# A nanobody against a Solanum peptidylprolyl isomerase

The starting design was a nanobody that sat across strands and loops of a Solanum peptidylprolyl isomerase, using all three CDRs and part of its framework.

Target sequence: MSVMINNSILWVWNLNSVTEDEDIYTIFSRFEIVIFAQIIRDLETWDSHCYGFIEFEDNEACELAYFNMYNAIIDDRRIHVSFSHETILNIQQDNNQHE

Starting nanobody: QVQLVESGGGSVQAGGSLRLSCAASGQTSSIKMMGWFRQAPGKEREGVAALSTGFPFPYYADSVKGRFTVSLDNAKNTVYLQMNSLKPEDTALYYCAAMVGSGSAYRRNSKNIYWGQGTQVTVSA

A model of the two together, with the target as the first chain:
């Protein structure tokens, strides 16, 4: 059985270490309805890994956010956005997340 | 200032379960992350599980994935750790921790982390 690929999740890379979950939520909510946003942090130090993800209400919202935020600048950093795949989450070697 | 009070520790046989609680008080609106660390005798303190208070998506150490569940009740400013299928190697003093920060601030060092007193968990074979 195939694993369901969540096409409503957008990954954000190259964030400034000062950028927080609420910042990402607020910025991306200007385009479409955001369900949640989270910055990935180190379990031992709680420092930002400088990337995170955003779940939108549907695939169309996610696609619109991708194009609107492609190469945007957040906290003086040019970010990179990419669509989510279950394989990418496994490769990141972060804490296990039950989806 | 933030104060943390843990409860729920104790002794249990291997395969058993315990639930830890940690209530935060004081300037709780400034808390950005809460979680659990543990320290076994003669070992360094290690991270176990954590959640961001804004949009909680849990972090787990590999050694506890699938067995432990962290959760957060924002209304009560309380973080929980449900520990199932406990093993003797889970024996440790468990500490609640909270990270305090401001919106754009980056102060995420040990000075910005508040700690509870710890609660002992002992798992006998």
């Amino acid at each position: 059985m195939s694993v369901m690929i969540n096409n409503s999740i957008l990954w954000v890379w190259n964030l400034n270490s000062v950028t927080e979950d609420e910042d990402i939520y607020t910025i991306f909510s200007r385009f479409e309805i955001v369900i949640f946003a989270q910055i990935i942090r180190d379990l031992e130090t709680w420092d930002s890994h400088c990337y995170g993800f955003i779940e939108f209400e549907d695939n169309e919202a996610c696609e619109l956010a991708y194009f609107n935020m492609y190469n945007a600048i957040i906290d003086d950093r040019r970010i990179h956005v990419s669509f989510s795949h279950e394989t990418i989450l496994n490769i990141q070697q972060d804490n296990n997340q039950h989806e | 200032q933030v104060q943390l009070v843990e409860s729920g520790g104790g002794s249990v046989q291997a395969g058993g379960s315990l639930r830890l609680s940690c209530a935060a008080s004081g300037q709780t609106s400034s808390i950005k992350m809460m979680g659990w660390f543990r320290q076994a005798p003669g070992k360094e303190r290690e991270g176990v599980a954590a959640l961001s208070t804004g949009f909680p998506f849990p972090y787990y150490a590999d050694s506890v994935k699938g067995r432990f569940t962290v959760s957060l009740d924002n209304a009560k400013n309380t973080v929980y750790l449900q520990m199932n299928s406990l093993k003797p190697e889970d024996t440790a003093l468990y500490y609640c921790a909270a990270m305090v920060g401001s919106g754009s601030a980056y102060r995420r060092n040990s000075k910005n982390i508040y700690w509870g007193q710890g609660t002992q968990v002992t798992v006998s074979a």

All structures and binding effects here came from computation, not experiment. Residues are numbered sequentially along each chain, without an antibody numbering scheme.

The binder's M33, F37, A50, A97 and M99 surrounded target W46, while its G47 hydrogen-bonded through the backbone to target E44. In CDR2, F55 rested on target Y25, F36 and A37, F57 lay against target Q38 and F53, and Y59 hydrogen-bonded to the backbone of target I39 and R41. K32 of CDR1 formed salt bridges with target E20 and E22.

Each candidate was made from, and compared with, the best design so far, called the parent.

## A to D at position 50

Changing A to D at position 50, in CDR2, was computed to be strongly unfavorable. The alanine had sat against target W46, and with aspartate no reliable complex emerged. Burying a charge beside the indole ring was probably too costly.

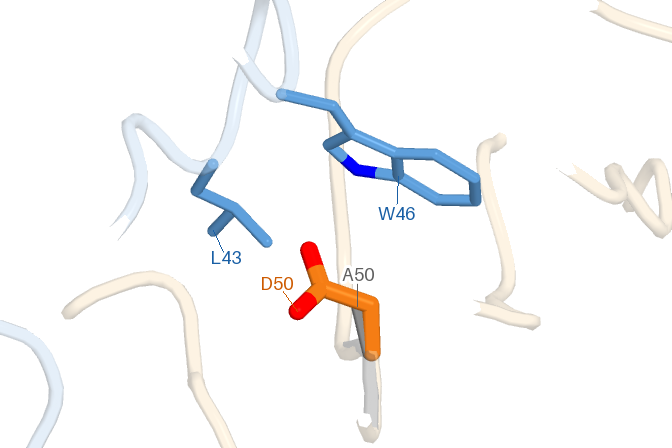
A to D at position 50, overlaid on the parent's pose near target L43 and W46, with the old side chain gray, the new one orange and target residues blue. Only one of the repeated predictions is pictured each time, with dashes for its possible hydrogen bonds; the description keeps to bonds found in a majority of the models.

## F to Y at position 57, G to V at position 101, K to R at position 111

The predicted effect of F to Y at position 57, G to V at position 101 and K to R at position 111 was positive, and this candidate became the parent. In a shifted pose, Y57 kept the backbone hydrogen bond to target Q38 and the contact with target F53. Two previously unengaged CDR3 positions joined in: V101 met target E20, and R111 bonded to target D47 and the backbone of target W46, though it lay near the like-charged target R41. The broader interface may have helped, but no single change could be credited.

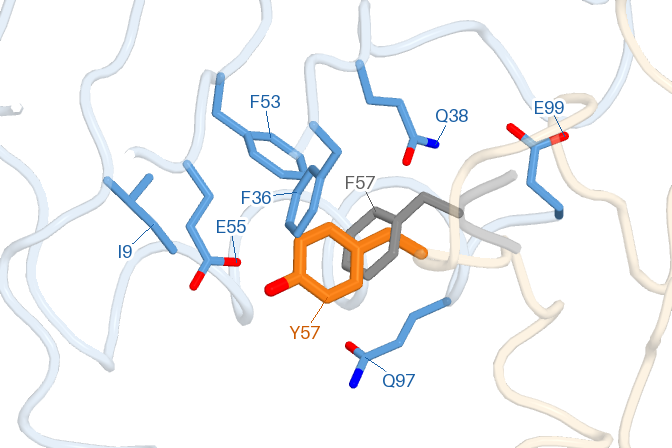
F to Y at position 57, with target residues including F36, Q38 and F53.

## M to R at position 99

M to R at position 99, in CDR3, was computed to be favorable and was carried forward. Arginine preserved methionine's packing against target R41 and W46 and added a salt bridge to target E20. Its long stem and charged tip seemed to suit an aromatic ring with an acid nearby, despite the positive charge of R41. Elsewhere, binder R108 paired with target E22, while R111 gave up its new polar bonds and settled against target V18.

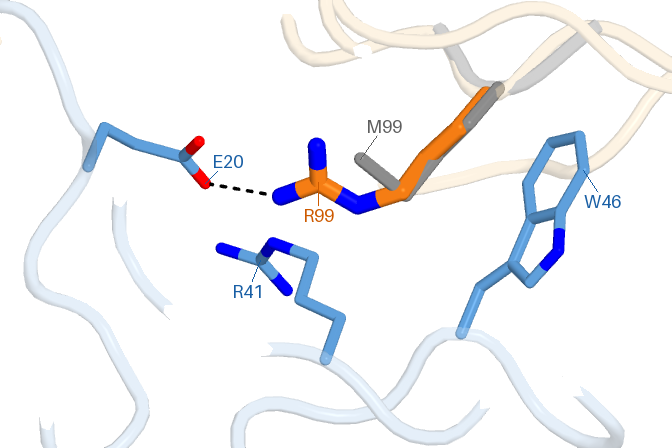
M to R at position 99, with target E20, R41 and W46.

## G to D at position 35

G to D at position 35, in CDR1, had a large negative predicted effect. Glycine had only grazed target W46, and the aspartate candidate could not be placed with confidence. There was probably little room for a side chain here.

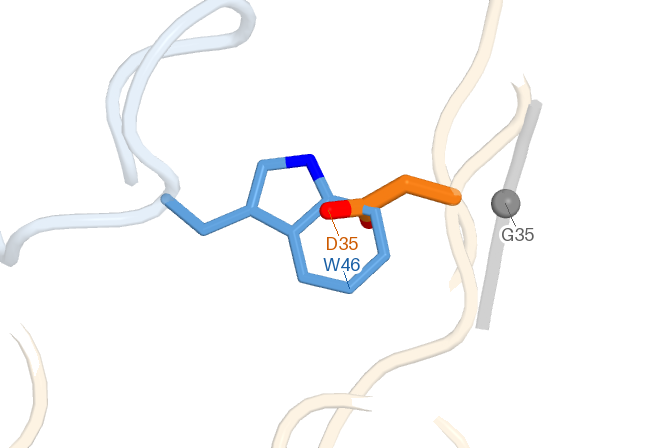
G to D at position 35, overlaid on the parent's pose beside target W46.

## P to T at position 58

For P to T at position 58, in CDR2, the predicted effect was positive, giving a new parent. Neither residue held a steady contact with the target, so the benefit appeared indirect. Binder S52 gained a hydrogen bond to target Q38, and Y57 traded its backbone bond to Q38 for packing against target Q38 and I40, while F55 left target D21. Removing the proline ring may have let the loop settle differently.

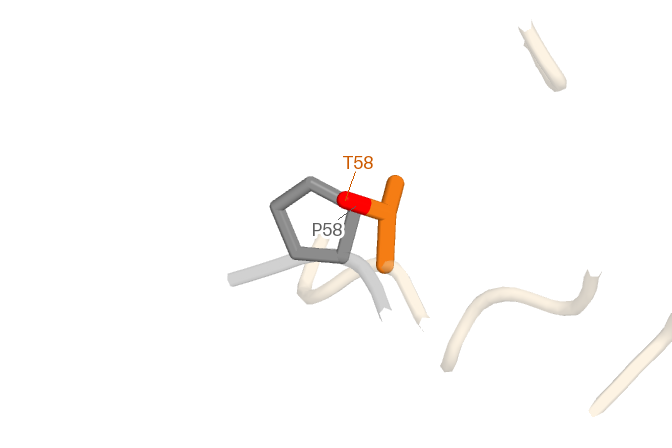
P to T at position 58, with no target residue close enough to be drawn.

## Y to W at position 57, V to H at position 101

Together, Y to W at position 57 and V to H at position 101 were computed to be unfavorable. Tyrosine had covered target F36, Q38, I40 and F53. Tryptophan reached target D21 and Q97 but left I40 and F53, and binder S52 lost its bond to Q38. H101 hydrogen-bonded to target E20, which valine had simply touched. The new contacts may not have repaid the lost packing, although the two changes were not separated.

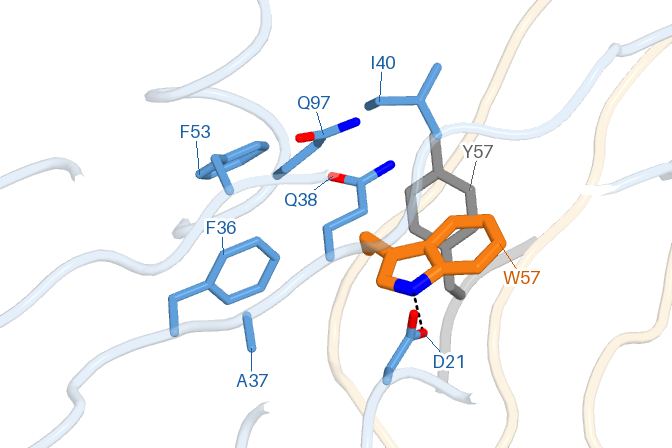
Y to W at position 57, with target residues including D21, F36, Q38, I40 and F53.

## G to L at position 54

G to L at position 54, in CDR2, was computed to be about neutral and was not kept. Leucine reached target D21 and E22, where glycine had made no lasting contact. A hydrocarbon laid against two acidic residues probably offered little by itself.

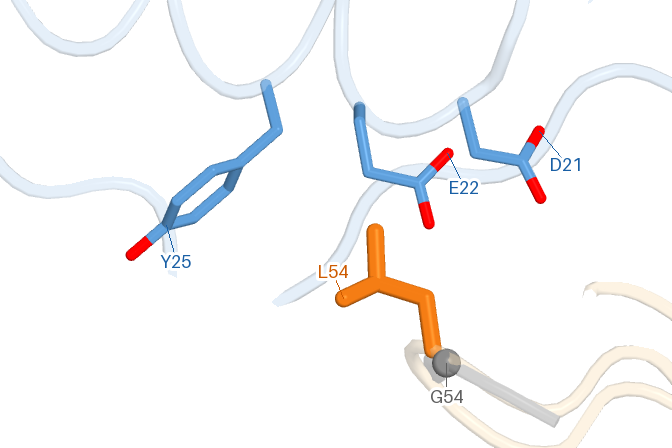
G to L at position 54, with target D21, E22 and Y25.

## A to V at position 50

With A to V at position 50, the predicted effect was sharply negative. Alanine's fit against target W46 gave way to a complex with no dependable pose. Since valine is nonpolar, this suggested that size mattered here, apart from any cost of charge.

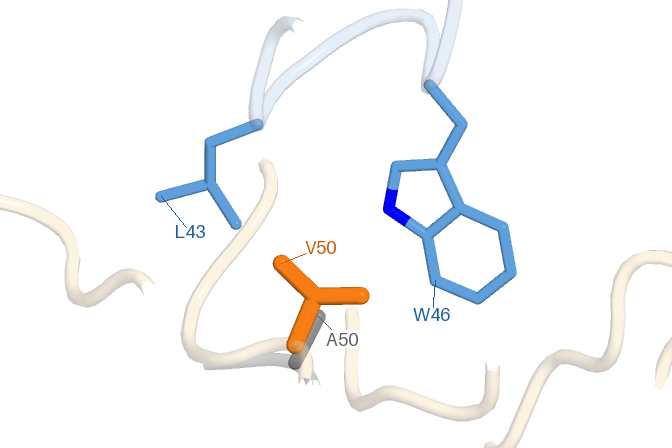
A to V at position 50, overlaid on the parent's pose near target L43 and W46.

## A to G at position 50, I to T at position 113

Combining A to G at position 50 with I to T at position 113, in CDR3, was computed to be highly unfavorable. Both original residues had leaned on target W46, and the candidate yielded no trustworthy pose. Each change removed nonpolar surface from around the ring, so either or both could have been responsible.

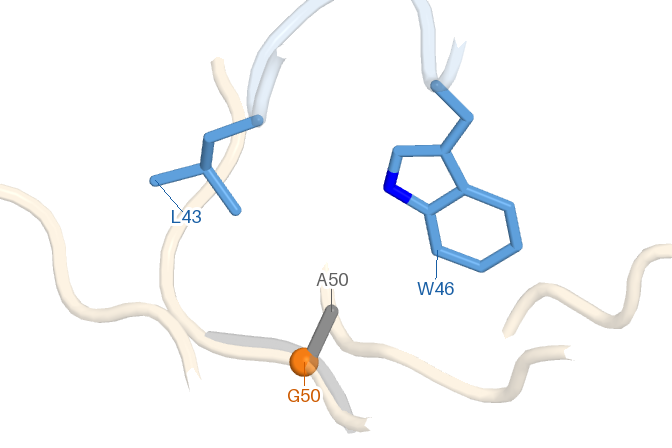
A to G at position 50, overlaid on the parent's pose near target L43 and W46.

## R to N at position 108

R to N at position 108, in CDR3, made essentially no predicted difference, and the parent stayed. In this parent the arginine only brushed target V18, and asparagine found no steady partner. There was apparently little to lose.

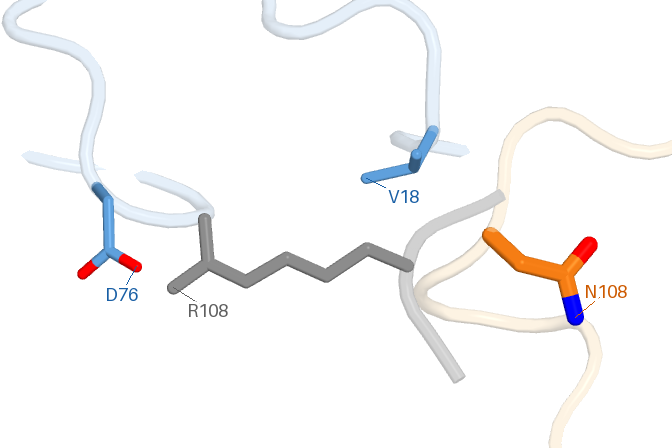
R to N at position 108, with target V18 and D76.

## S to A at position 52, Y to H at position 57

The CDR2 pair S to A at position 52 and Y to H at position 57 had a strongly negative predicted effect. Alanine lacked the hydroxyl that had bonded to target Q38, and the smaller histidine touched only Q38, abandoning target F36, I40 and F53. Binder F55 also lost target A37, and Y59 and R99 each lost a contact with target R41, suggesting a general loosening.

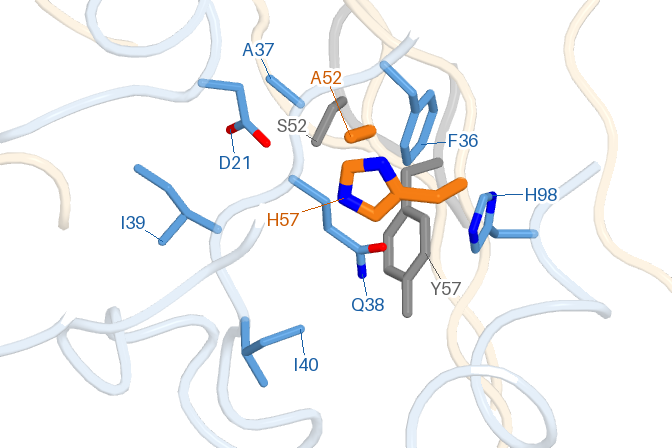
S to A at position 52 and Y to H at position 57, with target residues including F36, Q38 and I40.

## Y to F at position 57, R to M at position 99

Restoring two starting residues, Y to F at position 57 and R to M at position 99, was computed to be very unfavorable. The pose shifted, and F57 held target Q38 and I40 but not F36 or F53. M99 kept target W46 but lost the salt bridge to target E20 and the packing on R41. That fitted the earlier gain from arginine, though the tyrosine's share remained uncertain.

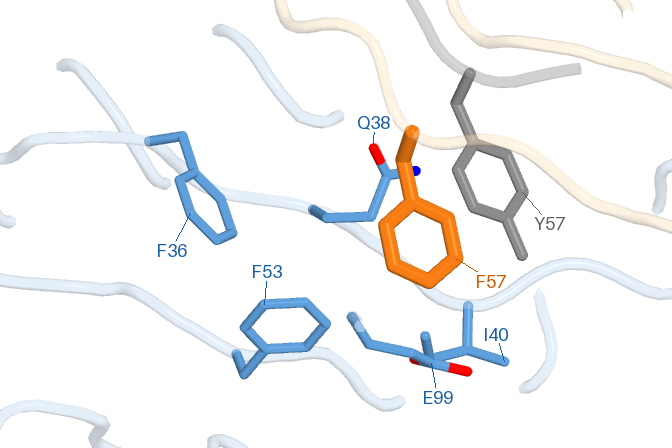
Y to F at position 57, with target residues including F36, Q38, I40 and F53.

## S to E at position 52, A to P at position 97

The predicted effect of S to E at position 52 with A to P at position 97 was large and negative. Glutamate still bonded to target Q38 and added a salt bridge to target R41, but approached the acidic target D21. P97, at the base of CDR3, touched target W46 as alanine had. Binder Y57 lost target F53, and R99 stopped packing against R41. Charge repulsion or backbone strain from proline could have outweighed the new bridge.

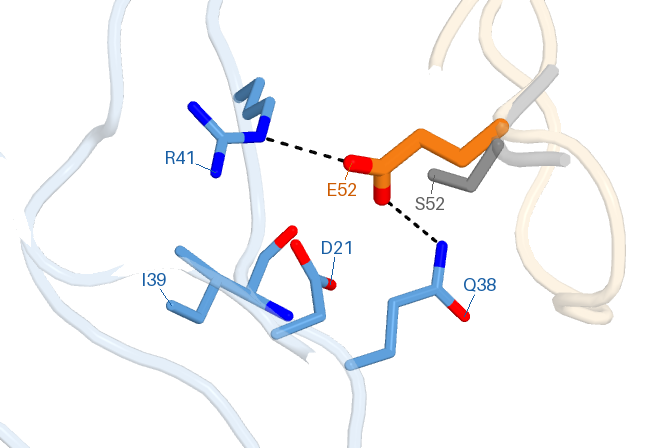
S to E at position 52, with target D21, Q38, I39 and R41.

## G to L at position 35

G to L at position 35 was computed to be severely unfavorable. Where glycine had just reached target W46, leucine left the complex without a credible pose. With acidic and nonpolar replacements faring alike, lack of space was the simplest explanation.

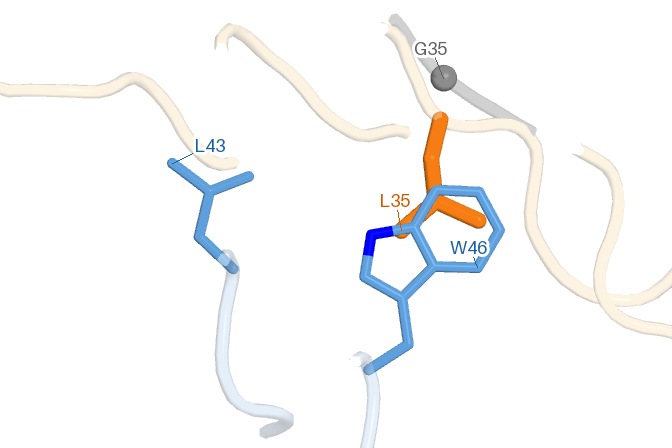
G to L at position 35, overlaid on the parent's pose near target L43 and W46.

## G to L at position 54, P to G at position 56

Made together in CDR2, G to L at position 54 and P to G at position 56 had a positive predicted effect, and both were carried forward. L54 again lay against target D21 and E22, G56 gave up proline's faint contact with target F36, and binder Y59 gained a hydrogen bond to target Q38. Because leucine alone had been neutral, the gain probably depended on the glycine, either by itself or by freeing the loop to accommodate L54.

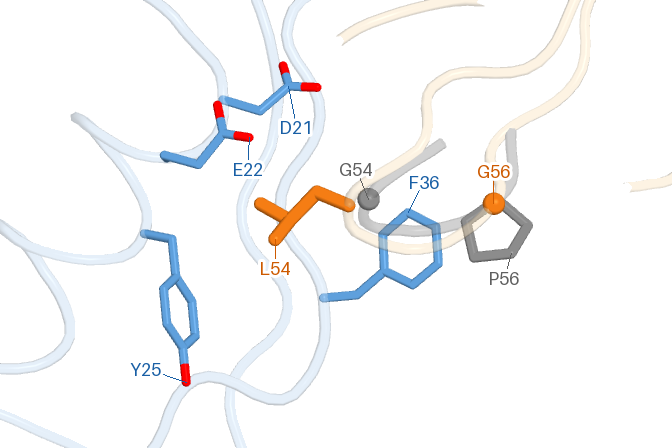
G to L at position 54 and P to G at position 56, with target D21, E22, Y25 and F36.

## R to M at position 99, S to D at position 104, N to R at position 109

Three CDR3 changes, R to M at position 99, S to D at position 104 and N to R at position 109, were jointly computed to be unfavorable. M99 stayed against target R41 and W46 but could not pair with target E20. Position 104 remained out of contact. Whereas asparagine had skimmed target V18, R109 bonded to its backbone, touched target E20 and formed a salt bridge with target D23. These additions apparently did not make up for losing R99.

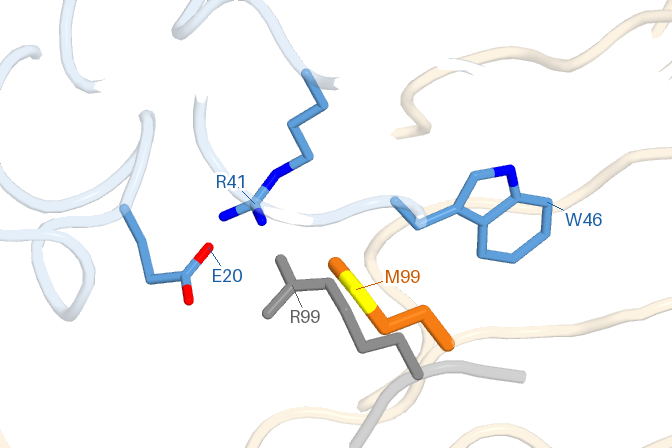
R to M at position 99, with target E20, R41 and W46.

## S to R at position 52, L to P at position 54

S to R at position 52 with L to P at position 54 produced a steeply negative predicted effect. R52 replaced serine's hydrogen bond to target Q38 with a salt bridge to target D21 and a bond to the backbone of target I39, but came close to the positive target R41. P54 kept target E22 and lost D21. The pose shifted, moving binder F55 off target I35, F36 and A37 and onto D21 and E22, probably a poor exchange for an aromatic ring.

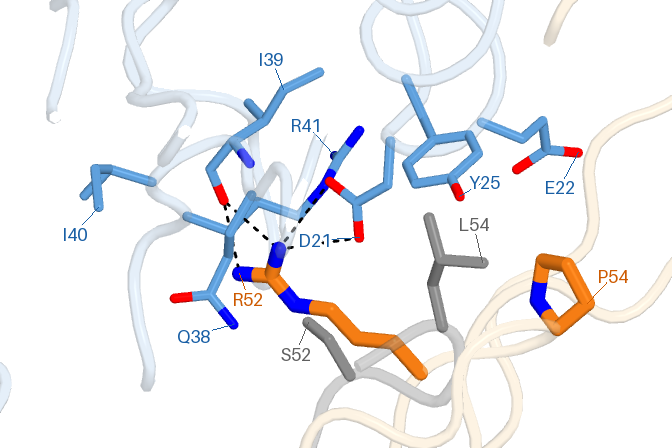
S to R at position 52 and L to P at position 54, with target residues including D21, E22, Q38, I39 and R41.

## Y to R at position 57, N to D at position 109

Y to R at position 57 alongside N to D at position 109 was computed to be deeply unfavorable. Arginine retained target Q38 and I40 but lost the aromatic target residues F36 and F53, while D109 lost asparagine's marginal contact with target V18. The missing ring packing seemed the likelier cause, though the changes were not tested apart.

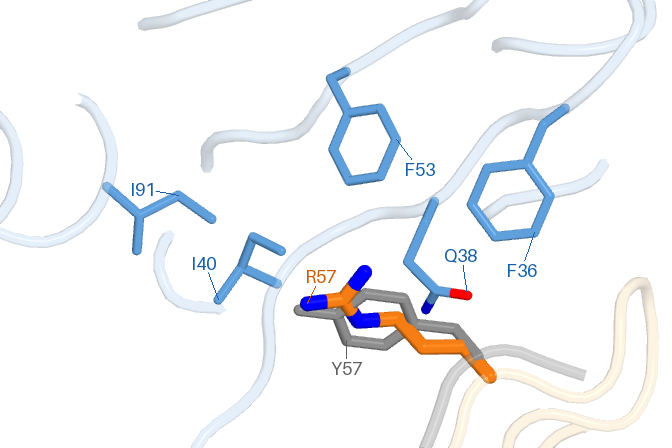
Y to R at position 57, with target F36, Q38, I40, F53 and I91.

## The final design

The best design was the candidate that paired L54 with G56, and it also carried Y57, T58, R99, V101 and R111. It had a confidently modelled interface and was predicted to bind far better than the start.

Final nanobody: QVQLVESGGGSVQAGGSLRLSCAASGQTSSIKMMGWFRQAPGKEREGVAALSTLFGYTYYADSVKGRFTVSLDNAKNTVYLQMNSLKPEDTALYYCAARVVSGSAYRRNSRNIYWGQGTQVTVSA

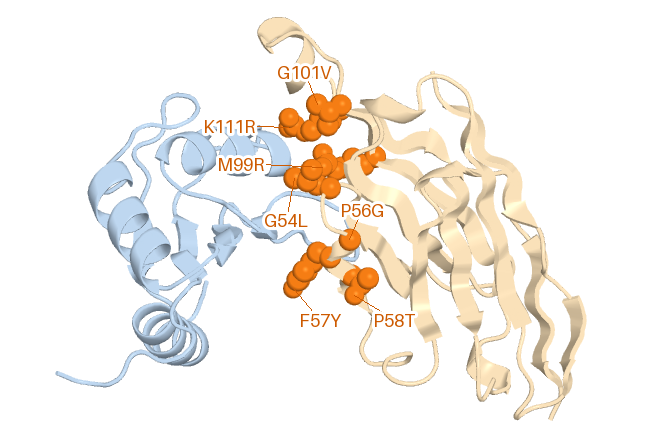
The final complex, with the target pale blue, the binder pale orange and side chains that differ from the start as orange spheres.

## What this target wants from a binder

The predictions favored a close-fitting, nonpolar pocket for target W46, lined by binder M33, F37, A50, A97, I113 and the stem of R99. They favored keeping glycine at position 35 and alanine at position 50, since every candidate that altered either lost its reliable pose.

On the target's strands, the preferred arrangement had binder F55 against Y25 and I35 to A37, and binder Y57 spanning F36, Q38, I40 and F53. Binder S52 and Y59 supplied hydrogen bonds to target Q38, with Y59 also reaching the backbone of target I39 and R41. Candidates that replaced S52 or Y57 all fared worse, though each carried a second change. Replacing the prolines at positions 56 and 58 accompanied predicted gains, probably through loop shape.

Along the target's acidic stretch, the predictions favored arginine at binder position 99, paired with E20. Binder K32 and R108 also met target E22 and D23, although position 108 had tolerated asparagine. Extra salt bridges were not enough in themselves. The predictions argued against charge at position 52, between target D21 and R41, and against giving up aromatic packing for new polar contacts.